# Exploring an antibody interface with a HicB-like antitoxin

The target is a HicB-like antitoxin domain-containing protein from Hyphomicrobiales: MEYTYQAKLESDPDGGFIVTFPDVPEAITAGENRAEALENAVEALGLALRSYPMRGLPLPMPQQYKDLVEVTVDAWNALKLAVVEAFNEANITKTELAHRLGKKETEARRILDPNYPTKLQTLEQALSVLGKQVVITIKDAA

The starting binder is an antibody Fv: VH: QITLKESGPTLVKPTQTLTLTCTVSGFSVSYSFIHWIRQPPGKALEWLGVIISEERKSYNAAFMSRLTITKDNSKNQVVLTMNNMDPVDTATYYCARSYNLLRGPNYWGQGTLVTVSS VL: DIQMTQSPSSLSASVGDRVTITCKASQDVALFLAWYQQKPGKAPKLLIYDIYNRYTGVPDRFSGSGYGTDFTFTISSLQPEDIATYFCQQTLNGRPTFGQGTKLEIK

A model of the two together, with the target as the first chain:
């Protein structure tokens, strides 16, 4: 599970950028410089992707494009999306997830809510009881 | 400091065309999402449209037949044109900035009241 | 269009009171829900975005919550400067619509 999509940066002589995602049309943002535009793109991508499970839709399939920039969601969005996807794959009830976590159903509902600000440790625990192991890779920033 | 300021006529006669200008500073309209939103006296805010670029615009369906939004990058301005004004179009008109399609504006102009009457 | 319906349309409360305003969407708006404050004669000011998140500089007495179509805005301890009209807004599909507003007055 990796949440990376290619972005198009449209530049202007004044140095600003508009960022679009061919595979995630809802994710449109901008910045006054490349660093700000890419930072906003990470945020816009995470926001847009979290809306797909709320609409009952699978995440868009990332495709490869010539001369576009790869953008990966932040760690919190990646774990939240992974929990939601893993839960759907497990084909269990929210009550069963709550049981596995030793928590109430209302807490399981919050964990599965794409927008609820669940703590990272709790997201990792949810992935563990869903049979997923988190592996973290660190790369140099672009 | 980021600012937006609406300018244009405050009185328009029925059937005339309204032209309002949003002048911004502290950022470039070239890479900004500029919304036009109006508020009739004592009523709810009503979104009119957004321009991101000349190729990327969206209008409220109720107004799209008489509404045009354009950018002038050299003047750092966004222009609203609304044809065939009617007294029900009397409202305070705001321009506002966002930076993300899925979020509402975080910076607003002070607004300008436009009265449509004979 | 997605309709946003607020309750109550107006309300009076005392300084220090907990104030709650609700907003109902005509359909699921996912996470794309914001709250604005508008003081008399002024432009709206963003308070809460993405249902839960306070905008920069917004005091922590302001909070939001909600799920699906039902959203709540709360002022934990009302202050004199909080006299305003409050609006919810949805941005699903990038086509914003606003609630009709709730006028908040001090007793």
């Amino acid at each position: 599970m990796e949440y990376t999509y290619q972005a198009k940066l449209e530049s202007d002589p004044d140095g600003g950028f508009i960022v679009t995602f061919p595979d995630v049309p809802e994710a449109i943002t901008a910045g006054e410089n490349r660093a700000e535009a890419l930072e906003n793109a990470v945020e816009a991508l995470g926001l847009a992707l979290r809306s797909y499970p709320m609409r009952g839709l699978p995440l868009p399939m990332p495709q490869q494009y010539k001369d576009l920039v790869e953008v990966t969601v932040d760690a919190w969005n990646a774990l939240k999306l992974a929990v939601v996807e893993a839960f759907n794959e497990a084909n269990i009830t929210k009550t069963e997830l709550a049981h596995r976590l030793g928590k109430k159903e209302t807490e399981a509902r919050r964990i599965l809510d794409p927008n609820y600000p669940t703590k990272l440790q709790t997201l990792e625990q949810a992935l563990s009881v869903l049979g997923k192991q988190v592996v973290i890779t660190i790369k140099d920033a672009a | 400091q980021i600012t937006l300021k609406e300018s244009g006529p405050t009185l328009v006669k029925p059937t005339q065309t309204l032209t309002l200008t949003c002048t911004v500073s502290g950022f470039s309209v070239s890479y900004s999402f500029i919304h036009w939103i109006r508020q009739p006296p004592g009523k709810a805010l009503e979104w009119l449209g957004v321009i991101i670029s000349e190729e990327r615009k969206s209008y409220n369906a109720a107004f799209m037949s008489r509404l045009t939004i354009t950018k002038d990058n050299s003047k750092n301005q966004v222009v609203l044109t609304m044809n065939n004004m009617d007294p029900v179009d009397t409202a305070t008109y705001y321009c506002a900035r966002s930076y993300n399609l899925l979020r509402g504006p975080n910076y607003w102009g002070q607004g300008t009241l436009v009265t449509v009457s004979s | 269009d997605i309709q946003m319906t607020q309750s109550p349309s107006s309300l009076s409360a005392s300084v220090g009171d907990r104030v709650t305003i609700t907003c109902k969407a005509s359909q699921d708006v996912a996470l794309f829900l914001a709250w604005y404050q508008q003081k008399p004669g002024k432009a709206p000011k963003l308070l809460i975005y993405d249902i839960y998140n306070r905008y920069t500089g917004v005091p922590d007495r302001f909070s939001g919550s909600g799920y699906g179509t039902d959203f709540t805005f709360t002022i934990s301890s009302l202050q004199p400067e909080d006299i305003a009209t409050y609006f919810c807004q949805q941005t699903l599909n990038g086509r914003p619509t606003f609630g009709q507003g709730t006028k908040l007055e001090i007793k």

Binder residues carry HC (heavy chain) or LC (light chain), unprefixed residues are the target's, and each chain is numbered sequentially. All structures and outcomes are computed, and none has been tested experimentally.

The HC meets the target's strands around I18, I28 and T29, and helix residue E43. The LC covers the helix from L47 to M54 and the loop from D113 to P117.

## 1. What does LC A30L do?

It is predicted to bind better and becomes the incumbent. In CDR-L1, alanine touches S51 and M54, while leucine rests against M54 and R55. Its longer reach along the helix may explain the gain.

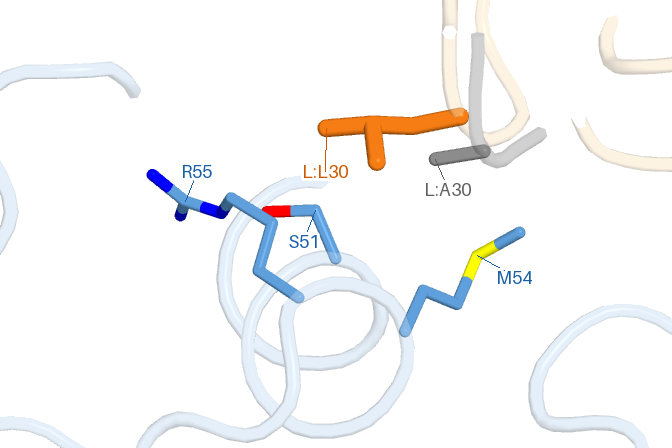
LC A30L beside S51, M54 and R55, with the old side chain gray, the new one orange and target residues blue. In every panel, a dashed line is a polar contact in that particular model; the discussion ignores those that don't recur across predictions.

## 2. How do HC Y31L, HC F33V and HC R56K fare together?

They bring a large predicted loss and are dropped. In the incumbent, HC Y31 lies against G16, G31 and E32, HC F33 covers I28 and T29, and HC R56 forms a salt bridge with E10. The variant cannot be placed reliably. Removing both CDR-H1 rings may strip away strand packing, but no mutation can be blamed individually.

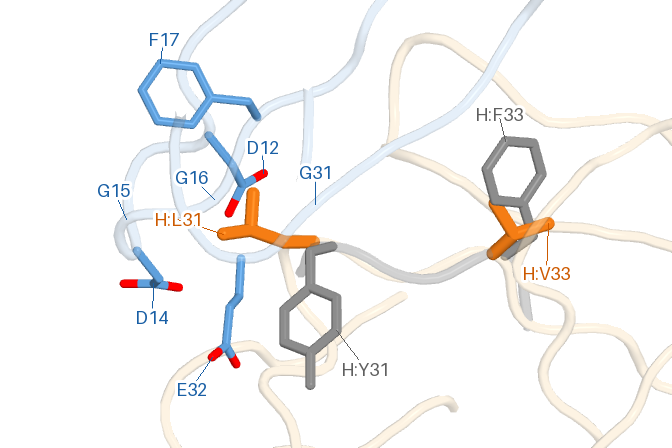
HC Y31L and HC F33V, overlaid on the earlier pose near G16, G31 and E32.

## 3. What follows from HC S30A, HC Y31S and LC L92D?

This variant is expected to be a stronger binder and takes over as incumbent. In CDR-H1, HC A30 still touches D12 but loses serine's hydrogen bond. HC S31 gives up G16 and hydrogen-bonds to E32, which also gains a backbone hydrogen bond with HC S28. LC D92, in CDR-L3, has no steady contact, like the leucine before it. A small polar residue may let CDR-H1 settle against E32, though its contribution is not isolated.

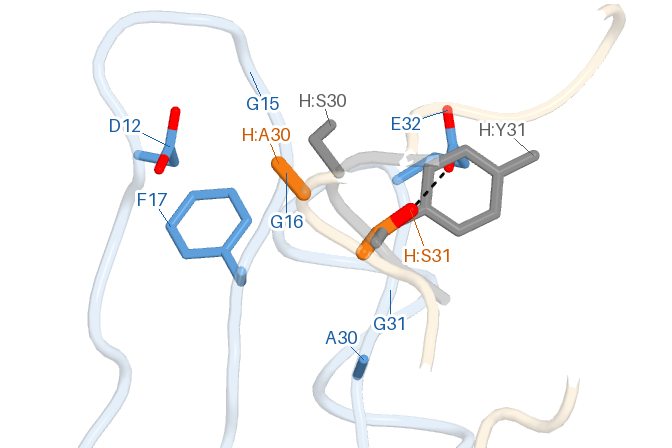
HC Y31S and HC S30A near D12, G31 and E32.

## 4. Does LC Y52T matter?

Predicted binding is about the same, so the incumbent stays. The CDR-L2 tyrosine lies along N115, Y116 and P117, whereas threonine only grazes N115. The ring seems dispensable here, although contacts also shift elsewhere.

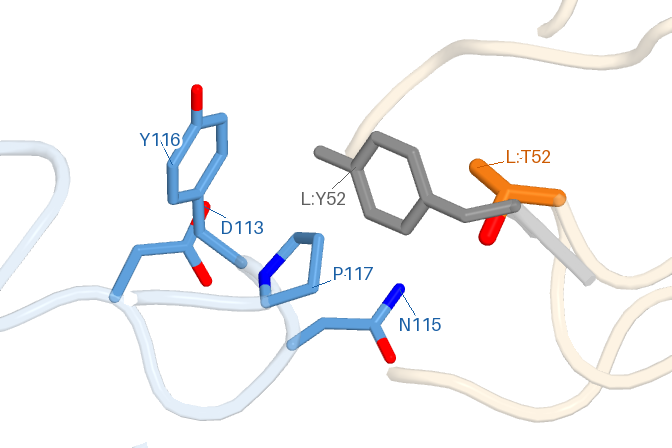
LC Y52T beside N115, Y116 and P117.

## 5. What happens with HC N100S?

It is expected to reduce affinity and is discarded. The CDR-H3 asparagine lightly touches I28, T29, A44 and L47. Serine adds a hydrogen bond to T29, and HC Y99 gains packing against E43, but HC L102 loses packing against L47 and HC R103 against E43. The new bond may not repay the disturbance to its neighbours.

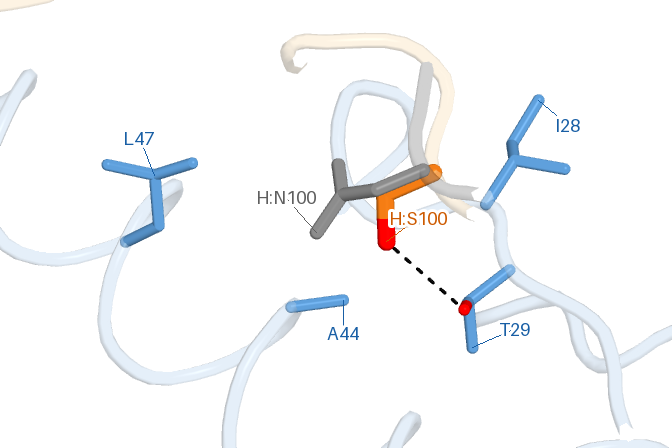
HC N100S among I28, T29, A44 and L47.

## 6. What about HC I52L, HC R56K and HC N100S?

The trio is predicted to bind worse, and the incumbent holds. In CDR-H2, leucine keeps the I18 contact, but lysine loses arginine's salt bridge to E10. The CDR-H3 packing losses of trial 5 recur, so HC N100S could account for the result without the other mutations.

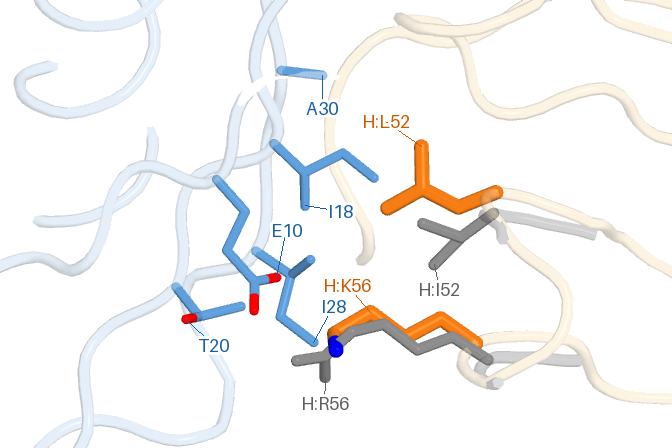
HC R56K and HC I52L near E10, I18, T20 and I28.

## 7. What does HC I52L do alone?

Expected affinity hardly moves, and isoleucine stays. Leucine only brushes I18 and I28, where isoleucine sits against I18. This tolerance suggests that the swap is not the main cause of the loss in trial 6.

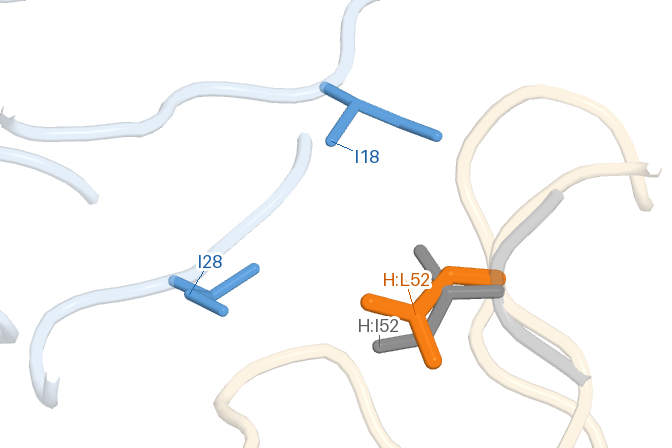
HC I52L beside I18 and I28.

## 8. How does LC I51Q fare?

The prediction is level with the incumbent, which remains. Both side chains merely skim N115, suggesting that this CDR-L2 position contributes little.

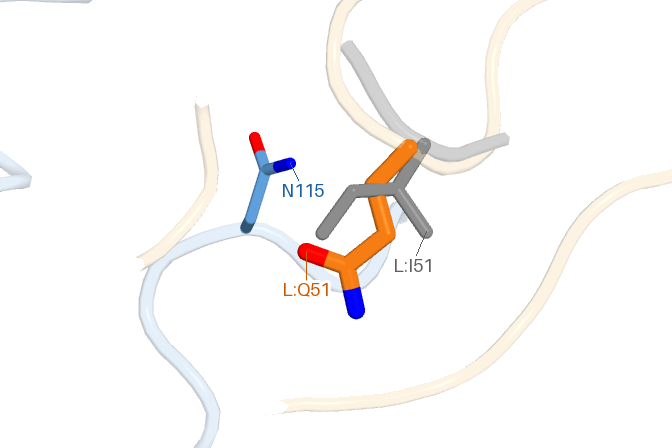
LC I51Q next to N115.

## 9. What comes of HC L101R?

It is predicted to bind about as well and is not adopted. Both residues lie against I28 and form a backbone-to-backbone hydrogen bond with it. That bond needs no particular side chain, and arginine's long hydrocarbon stem probably substitutes for leucine in CDR-H3.

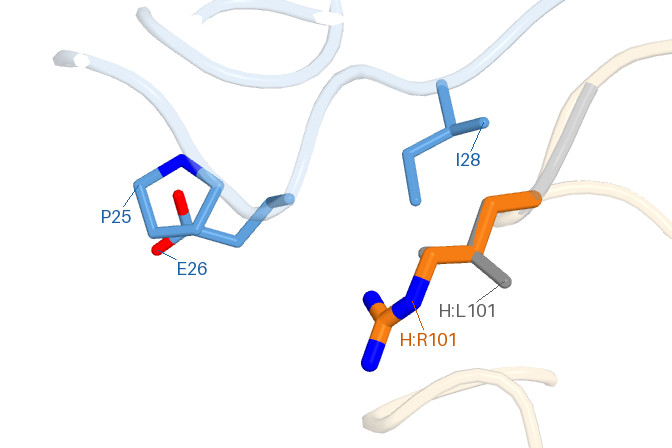
HC L101R near P25, E26 and I28.

## 10. Do HC E54A, LC L30A and LC N93G change the picture?

There is no clear predicted change, so the incumbent stands. LC A30 trades M54 and R55 for S51, and LC D92 gains a salt bridge to R55, perhaps because alanine leaves room. HC position 54 has no steady contact either way, and LC G93 loses a faint touch on E26. Packing lost elsewhere, on L47 and Y116, may offset the bridge.

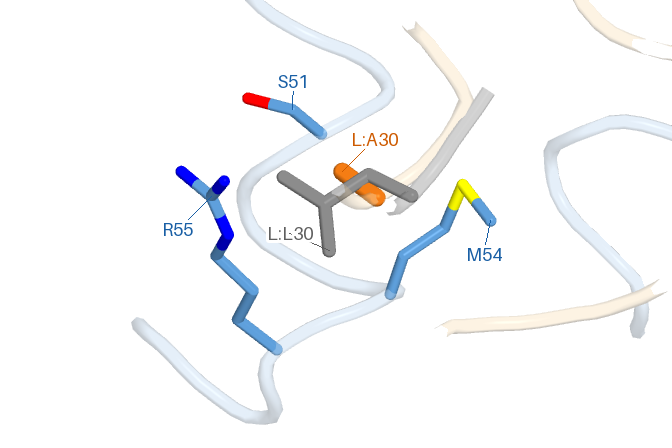
LC L30A beside S51, M54 and R55.

## 11. What is the effect of LC L31P?

Modelled affinity stays similar, and the incumbent is retained. Proline keeps L47, S51 and N115 but gives up R50 and M54, and its CDR-L1 neighbours also lose some helix packing. Leucine's full bulk appears unnecessary.

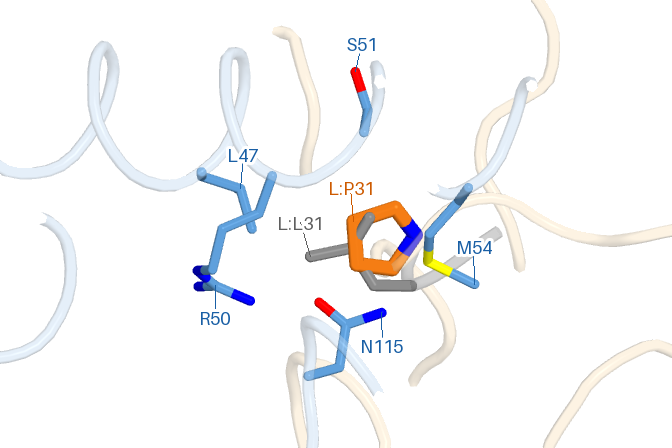
LC L31P among L47, R50, S51, M54 and N115.

## 12. How do HC S58L, LC L30A and LC L31N combine?

The variant is predicted to bind more tightly, and all three mutations carry forward. LC N31 keeps leucine's contacts with S51, M54 and N115 while hydrogen-bonding to N115 and the L47 backbone. LC A30 returns to S51, and the salt bridge from LC D92 to R55 reappears. HC position 58 has no steady contact before or after.

Trial 10 has the same reversion and bridge without a gain. That points to the asparagine, whose amide can link helix and loop, but no variant tests it alone.

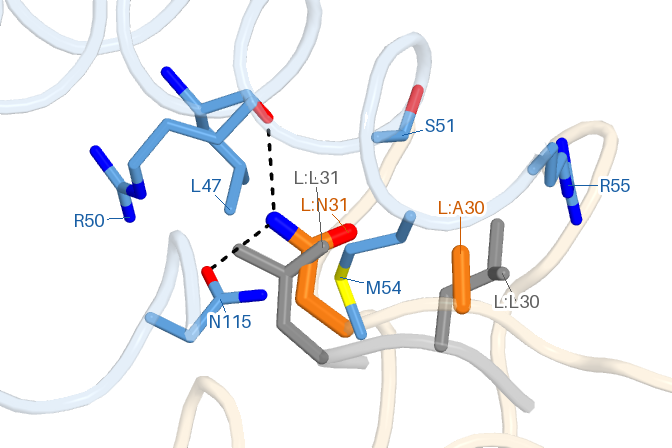
LC L31N and LC L30A near L47, S51, R55 and N115.

## 13. Where do HC S28D, HC L102F and LC D50I lead?

This design is predicted to bind far more weakly and is set aside. HC D28 puts a negative charge near E32, which loses its hydrogen bonds with HC positions 28 and 31. HC F102 keeps E26 but exchanges A48 for A27, and neighbouring HC L101 loses its backbone bond to I28. LC I50 still touches L47, while LC F32 no longer does. Charge repulsion and crowding in CDR-H3 are both plausible causes.

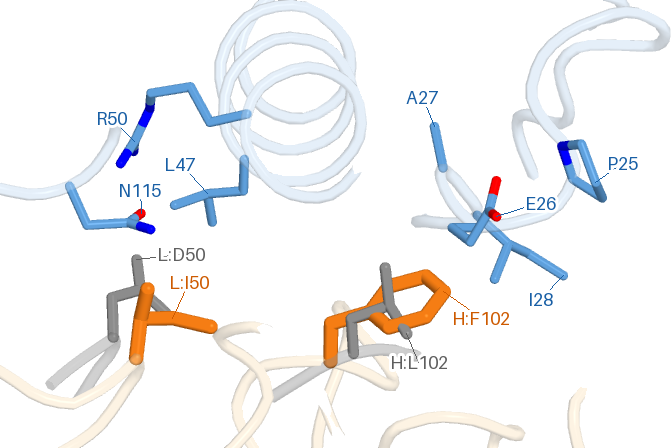
HC L102F and LC D50I near E26, A27, I28 and L47.

## 14. What do HC F33Y, HC L101Q and LC F32Y bring?

A much weaker binder is expected, leaving the incumbent in place. Beforehand, HC F33 covers I28, T29 and A30, HC L101 lies on I28, and LC F32 meets L47 and S51. Each mutation adds polarity at a largely nonpolar contact, which may be costly. With no dependable pose for the variant, contacts cannot settle the cause.

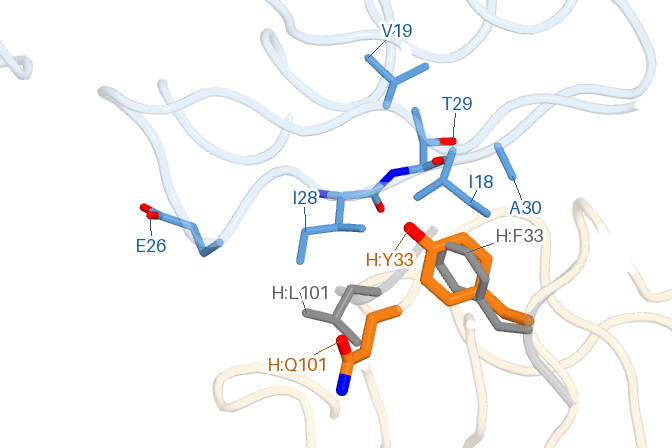
HC F33Y and HC L101Q, overlaid on the earlier pose near I28, T29 and A30.

## What does this target want from a binder?

The best design, from trial 12, is predicted to bind far better than the start: VH: QITLKESGPTLVKPTQTLTLTCTVSGFSVASSFIHWIRQPPGKALEWLGVIISEERKLYNAAFMSRLTITKDNSKNQVVLTMNNMDPVDTATYYCARSYNLLRGPNYWGQGTLVTVSS VL: DIQMTQSPSSLSASVGDRVTITCKASQDVANFLAWYQQKPGKAPKLLIYDIYNRYTGVPDRFSGSGYGTDFTFTISSLQPEDIATYFCQQTDNGRPTFGQGTKLEIK

It carries HC S30A, HC Y31S, HC S58L, LC L31N and LC L92D.

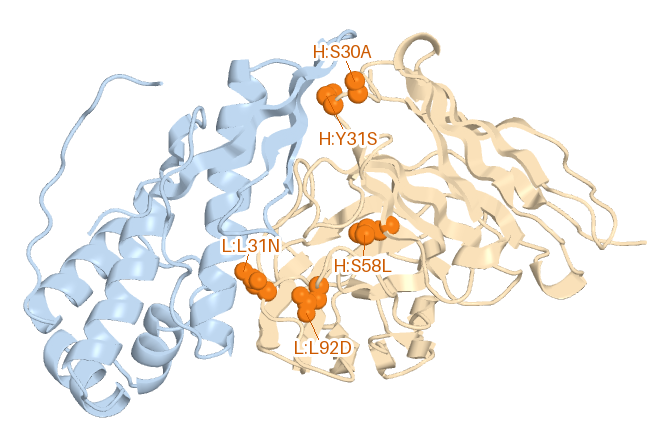
The final complex, with the target pale blue, the binder pale orange and side chains that differ from the start as orange spheres.

At the centre, the predictions favor nonpolar packing by HC F33, HC L102 and LC F32 around I28, L47 and A48. CDR-H3 adds backbone bonds from HC Y99 and HC L101 to the strand, and a salt bridge from HC R103 to E43. Asparagine is preferred to serine at HC 100, while HC 101 accepts leucine or arginine.

Around this core, they favor matched polar partners: a small hydrogen-bonding residue at HC 31 for E32, an amide at LC 31 for L47 and N115, arginine at HC 56 for E10, and an acid at LC 92 for R55. These preferences are inferred from combined mutations.

With the same caveat, the predictions argue against negative charge beside E32, extra bulk at HC 102, shrinking HC F33, and adding hydroxyls to HC F33 and LC F32.